# Reshaping a minibinder against a Pseudomonas DUF4952 protein

Our target was a DUF4952 domain-containing protein from Pseudomonas.

Target sequence: MSRRISKLLLAVACMFAGCAMAEPRCADFLAKLSDKPQFVEFLQCSQDLDAQGKPFVARYRVKGTDALAAERYLNHRFGLPMLRYICCGWDSTFYSYRDKKTRHWYLLGMGSEETPINTRKAWPQIEYFYLQVSLATEDP

Starting binder: SAEERFFERQALKRLFVDLANERGYEDEPEITDPLYPHLPLYRKQGAPDARAFLAERLERVLAAQ

The two are predicted to dock like this:
Amino acid sequence: MSRRISKLLLAVACMFAGCAMAEPRCADFLAKLSDKPQFVEFLQCSQDLDAQGKPFVARYRVKGTDALAAERYLNHRFGLPMLRYICCGWDSTFYSYRDKKTRHWYLLGMGSEETPINTRKAWPQIEYFYLQVSLATEDP
Amino acid sequence: SAEERFFERQALKRLFVDLANERGYEDEPEITDPLYPHLPLYRKQGAPDARAFLAERLERVLAAQ
């Protein structure tokens, strides 16, 4: 009786361990993590084999007319700091966000195309801003 | 294109962070944030070996500590 129970428990444990080791997939991470606004356009997700952790990198585009709303969305939902104008364009730091459900660490960033426009009031005149969200596939 | 240049800029930022992490400066934004003033210089030099360029900039930042 105990021998059969032990074999059953072992088989179940192996099955759960296998499922727990499943790797994440490249995807629209903003849509998985939040109610992503429609004006945040998902472009693609691909893996960066040259970066530490070989992360999946989800890339996005936002029209300048929606960029203030996009910044506010990322700040409110994830805590991304406000963008700064740094020689040639608007940019954020890389921001680390931990999803409590999966315990994954995401690295978020937002910035503009290169532009001489250096005031936030004039962001609607900038054609595009871009977003990036990455998720490491390997531990360091 | 503007899109390609933006994501190239992000890749350079990531490489700089990776170089800092290799030197034991994980999660230290005061080490990694000064890169942006130097990206125009990188492009002016004709985009040489990105790793060598960024390693030199990292050494300057560390020397200023």

Every structure and outcome I describe was computed rather than measured, so real binding may differ.

## Charged side chains on helices 1 and 2

The first swap was R14L, in binder helix 1. The arginine lay against target A51, F94 and L107 and hydrogen-bonded to the backbone of Q52. In this variant, predicted binding was weaker than in the starting design. Leucine only grazed the target, probably lacking the reach, and could not make that hydrogen bond.

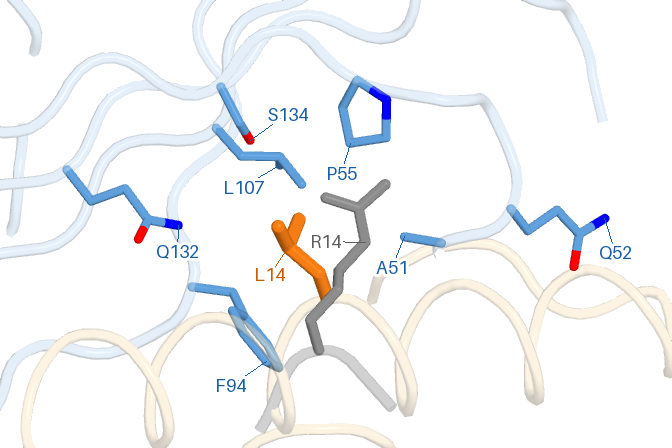
R14L near target A51, Q52, F94 and L107, with the old side chain gray, the new one orange and target residues blue. These views use one predicted model apiece and draw its polar contacts as dashes; the discussion ignores those that don't recur across predictions.

Next came E3V, R9Q and Y36T. Binder E3 touched target Y130, R9 bonded to target D91 and the S112 backbone, and Y36, in helix 2, leaned on target I86 and D91. The prediction called binding weakened. Valine still met Y130, but glutamine lost steady contact and threonine only brushed D91, so I suspect those two.

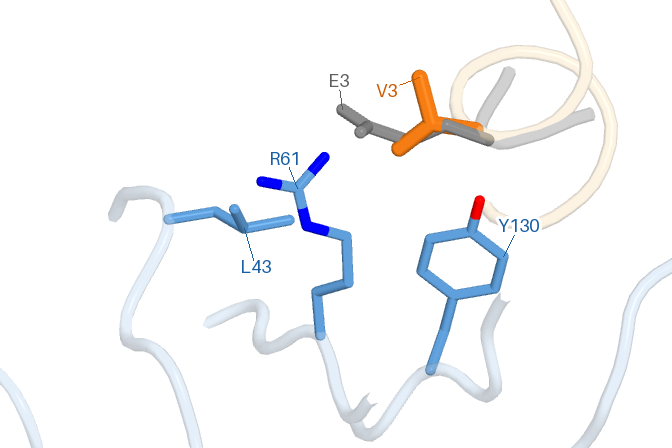
E3V beside target L43, R61 and Y130.

Then came N21S, D33N and R43D. Binder N21 grazed target Q52, D33 grazed target R84 and T93, and R43 formed a salt bridge with target E114. My read of the prediction: probably a loss in affinity. The binder moved, leaving D43 against target T93 and the other two unengaged. Reversing the charge may have removed an anchor.

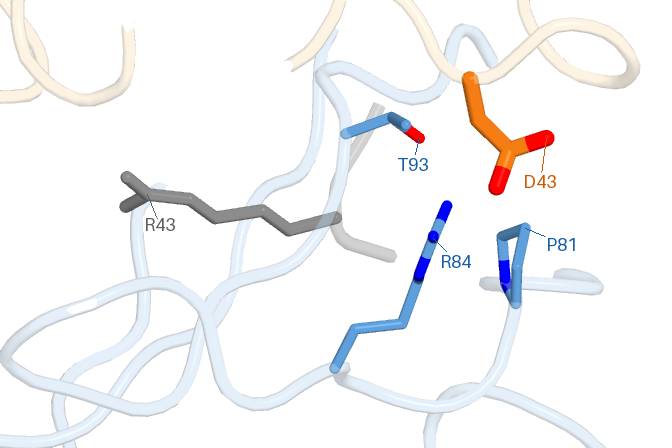
R43D near target P81, R84 and T93, with the old binder overlaid on the new pose.

Y25L, in a loop, came with P29R and H38W in helix 2. None of the old residues held steady contact with the target. Predicted binding rose, and this became the working design, the base for further swaps. Only R29 reached the target, beside the like-charged R84, while binder R5 switched from target E114 to E113. These contacts don't readily explain the gain.

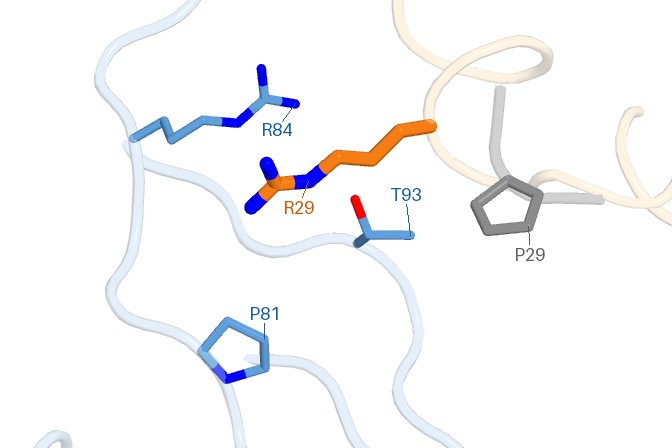
P29R beside target P81, R84 and T93.

R5H, F6H and R29Y followed. Binder R5 paired with target E113, F6 covered target G111, S112 and Y130, and R29 adjoined target R84. Modelled binding was about as strong as in the working design, which stayed. H5 lost contact, H6 kept G111 and Y130 and hydrogen-bonded to the S112 backbone, and Y29 met target T93. Gains and losses may have cancelled.

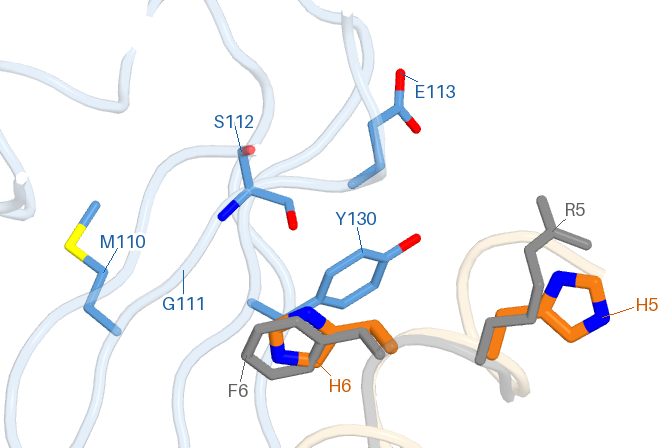
F6H and R5H near target G111, S112, E113 and Y130.

## Around target D91 and F94

K13L replaced a helix 1 lysine that formed a salt bridge with target D91 and touched F94. The computed verdict was improved binding, and the swap was carried forward. Leucine kept the F94 contact, while binder R9 moved its salt bridge from target E113 to D91. A hydrophobic side chain probably suited the aromatic ring, with arginine looking after the acid.

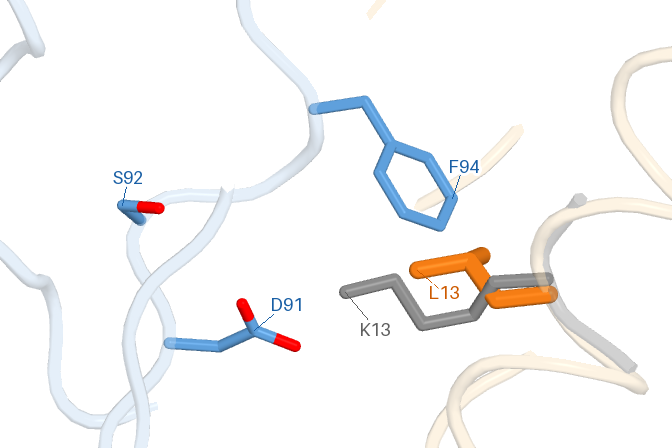
K13L beside target D91, S92 and F94.

The next variant combined Q10M, L15K and R29Y. Binder Q10 skimmed target D91, F94 and Q132, L15 skimmed target D50, and R29 rested on target R84. I read this as a large predicted loss in affinity. M10 settled against F94 and Q132 and K15 still skimmed D50, but Y29 disengaged. The binder shifted and helix 2 lost bonds to R84 and D91, perhaps the main cost.

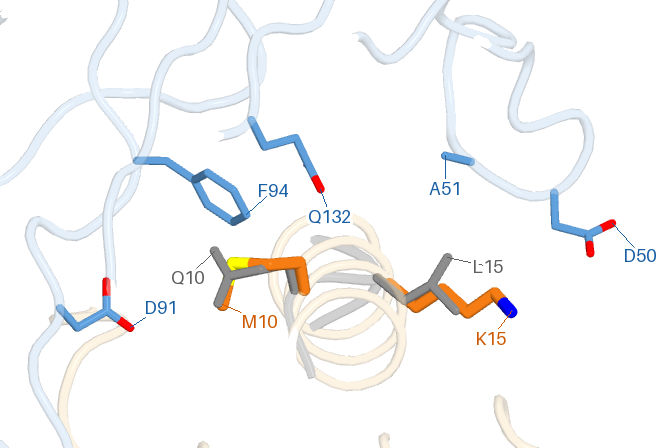
Q10M and L15K near target D50, D91, F94 and Q132.

Q10M returned alongside L13K and R57Y. Binder Q10 made only light contact, L13 touched target F94, and R57, in helix 3, had no steady partner. Predicted binding dropped. M10 met target F94, G109 and Q132, K13 regained target D91, and Y57 stayed free. Undoing the helpful leucine probably contributed, despite the restored salt bridge.

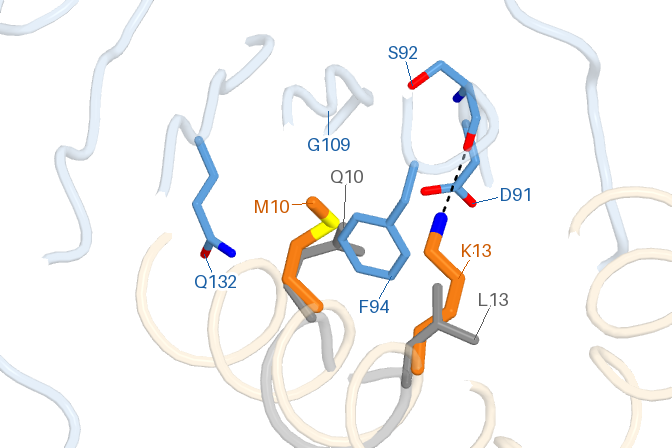
Q10M and L13K near target D91, S92, F94, G109 and Q132.

F7D, L13F and Y36V came together. Binder F7 lay across target L43, R59 and Y130, L13 met target F94, and Y36 touched target I86 and hydrogen-bonded to D91. Predicted binding was far weaker than in the working design. In a shifted arrangement, D7 bonded to target R59 and Q132, F13 touched target T93 and F94, and V36 lost contact. The new contacts apparently could not replace the lost aromatic packing.

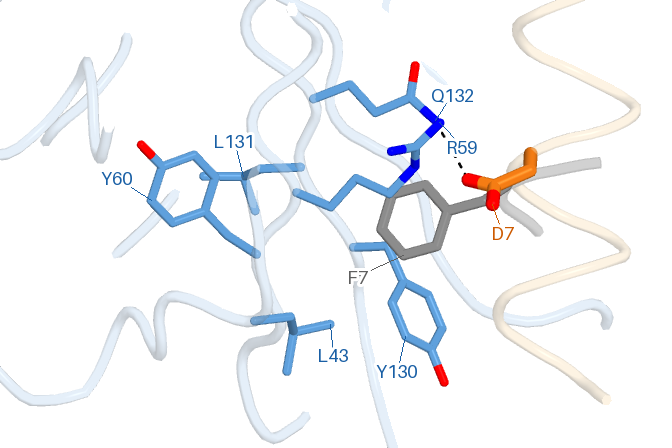
F7D among target L43, R59, Y130 and Q132.

Next were R14Y, D33L and Y36F. Binder R14 spanned target A51, Q52, F94 and L107, D33 paired with target R84, and Y36 held target I86 and D91. The modelled call was weakened binding. Y14 kept F94 and L107, L33 touched R84 and I86, and F36 kept tyrosine's neighbors. Each swap surrendered a hydrogen bond or salt bridge, which packing alone probably could not repay.

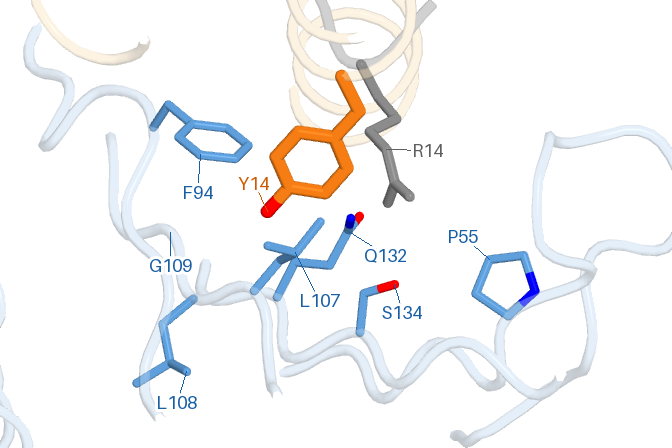
R14Y near target P55, F94, L107 and S134.

## The rim and the patch around target Y130

P34L changed a helix 2 proline with no steady target contact. My reading: probably a loss in predicted affinity. Leucine found no partner either, while binder R14 lost its hold on target A51 and Q52. Proline restricts the backbone, so the effect may have been indirect.

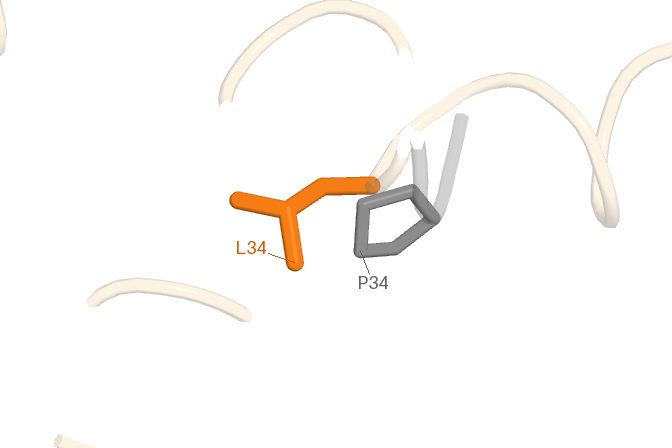
P34L, with no target residue close enough to draw.

F6L, F7L and L15K followed. Both binder rings touched target Y130, with F6 also on target G111 and S112 and F7 on target L43 and R59; binder L15 brushed target D50. Expected binding dropped sharply. The binder could not be placed reliably, so I can't describe new contacts. Leucines may be poor substitutes for flat rings here.

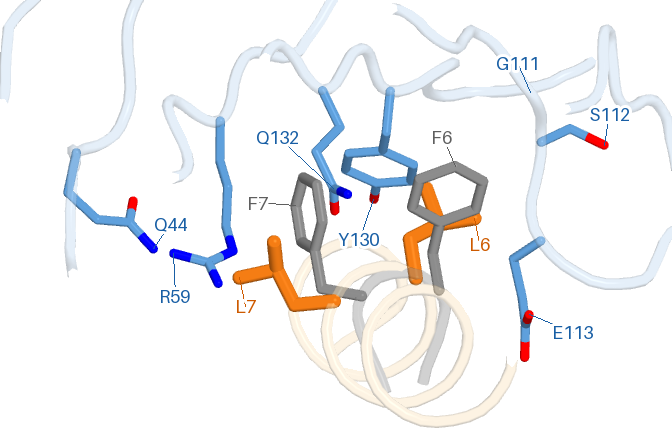
F6L and F7L overlaid on the earlier design's pose, near target R59, G111, S112 and Y130.

E28M, in helix 2, came with R51E and A63E in helix 3. None of the old residues steadily touched the target. Predicted binding was stronger, making this the working design. M28 reached target F94, as did binder V17, while both new glutamates stayed unengaged. Better hydrophobic cover of F94 is plausible, though no variant tested E28M alone.

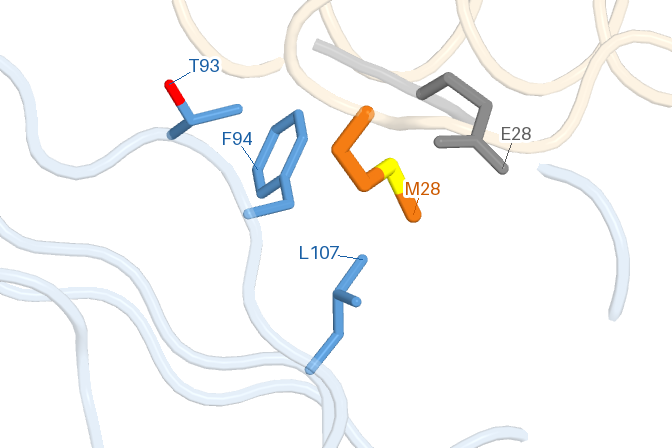
E28M near target T93, F94 and L107, with the old binder overlaid on the new pose.

R9V replaced the arginine that bridged target D91 and E113 and hydrogen-bonded to the S112 backbone. The prediction called binding greatly weakened. Valine made no lasting contact, and binder R5 lost E113 too. This acidic spot probably needed a long, positively charged side chain.

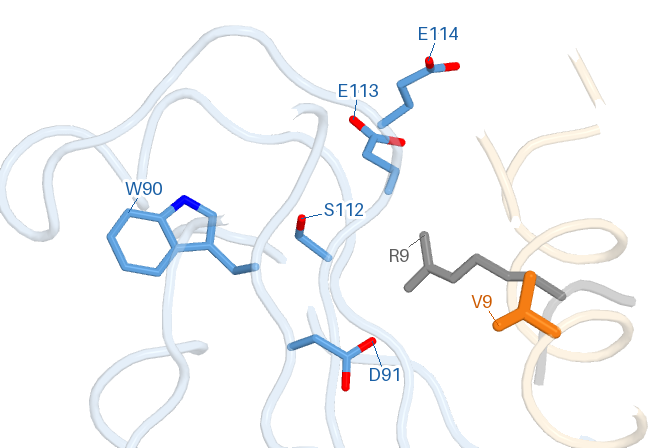
R9V near target D91, S112 and E113.

F6L then appeared alone, replacing the ring over target G111, S112 and Y130. My read was a large loss in predicted affinity. Again, no reliable placement emerged. Glycine leaves its backbone exposed, and a flat ring may lie there better than branched leucine, which would also fit the earlier tolerance of histidine.

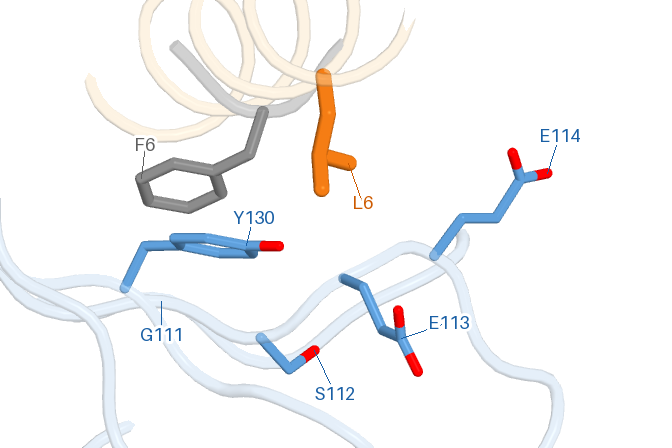
F6L beside target G111, S112 and Y130.

E3W, D18H and R43Y came next. Binder E3 touched target L43 and Y130, D18 hydrogen-bonded to the target's Q52 backbone, and R43 grazed target E113. Computed binding fell steeply, leaving the binder's position uncertain. Tryptophan's bulk or the loss of aspartate's bond could have mattered, but I can't separate the swaps.

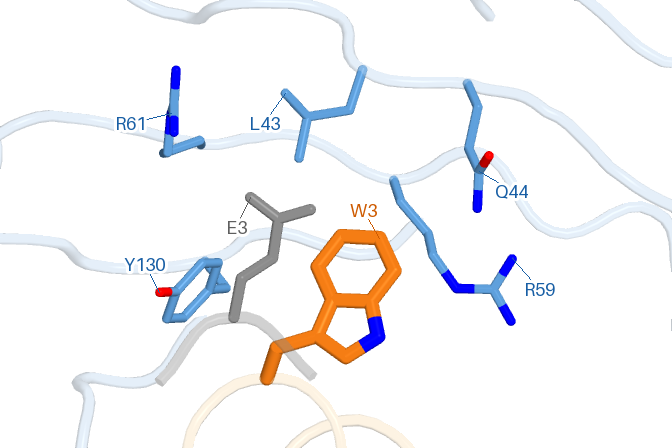
E3W near target L43, R59, R61 and Y130.

## Near target F94, R59 and Q52

M28L altered the binder methionine resting on target F94. Predicted binding was about as strong as in the working design, so methionine stayed. Leucine touched target F94 and Y95, suggesting that either hydrophobic side chain could serve.

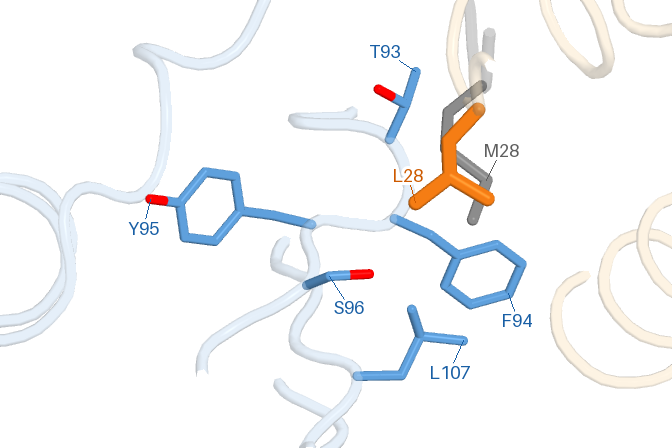
M28L beside target F94, Y95 and L107.

F7D returned with L15A and R43I. Binder F7 covered target L43, R59 and Y130, L15 now rested on target D50, and R43 brushed target E113. The computed verdict was much weaker binding. D7 again bonded to target R59 and Q132 as the binder shifted, while A15 and I43 were unengaged. Both F7D variants suggested that the ring mattered more than a salt bridge, though neither isolated it.

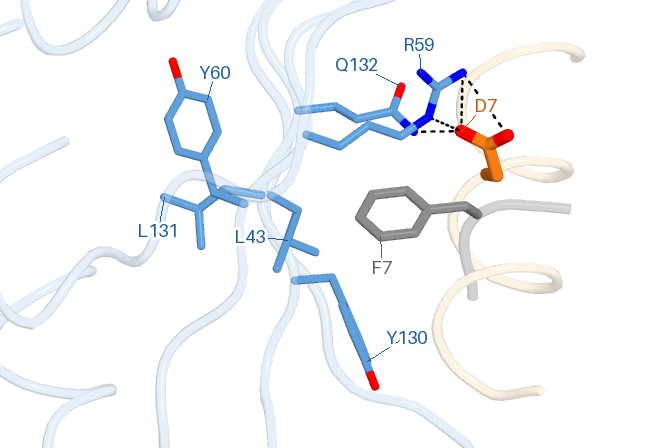
F7D near target L43, R59, Y130 and Q132.

E22D shortened a helix 1 glutamate that had no steady partner. My read of the prediction: probably no real difference, and the swap was not kept. Aspartate gained a hydrogen bond to target Q52, perhaps worth little where water competes for it.

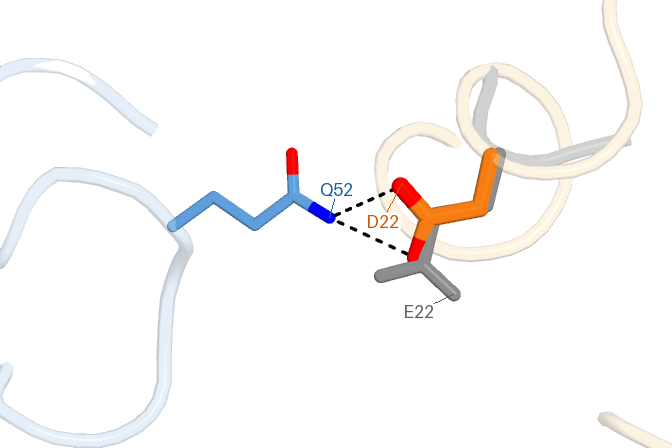
E22D beside target Q52.

## The interface as a whole

The best design carried K13L, Y25L, E28M, P29R, H38W, R51E and A63E, and its predicted binding was far better than the starting binder's.

Final sequence: SAEERFFERQALLRLFVDLANERGLEDMREITDPLYPWLPLYRKQGAPDAEAFLAERLERVLEAQ

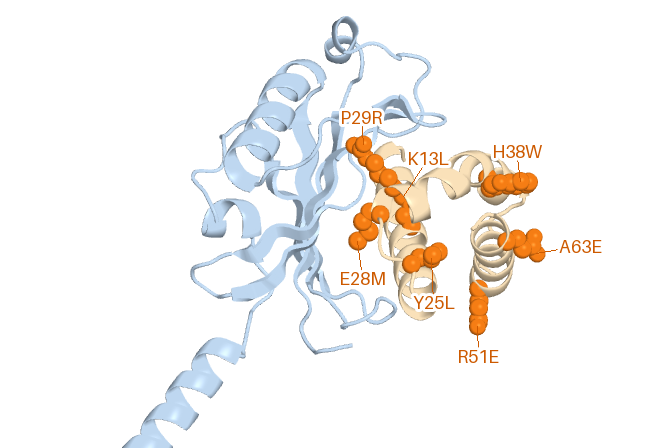
The final complex, with the target pale blue, the binder pale orange and side chains that differ from the start as orange spheres.

So what did this target want? On binder helix 1, the predictions favored a flat ring at position 6 over target G111 and Y130, and probably another at 7. They favored arginine at 9 for target D91 and E113, and arginine at 14 to span target F94 and the Q52 backbone. Around F94 they also favored hydrophobic side chains: leucine at binder 13 and, less certainly, methionine or leucine at 28.

On helix 2, they favored keeping P34 and, judging from combined swaps, D33 facing target R84 and Y36 against target I86 and D91. They argued against trading the interface rings or those helix 1 arginines for smaller side chains, and against assuming that an added salt bridge or hydrogen bond makes a better design.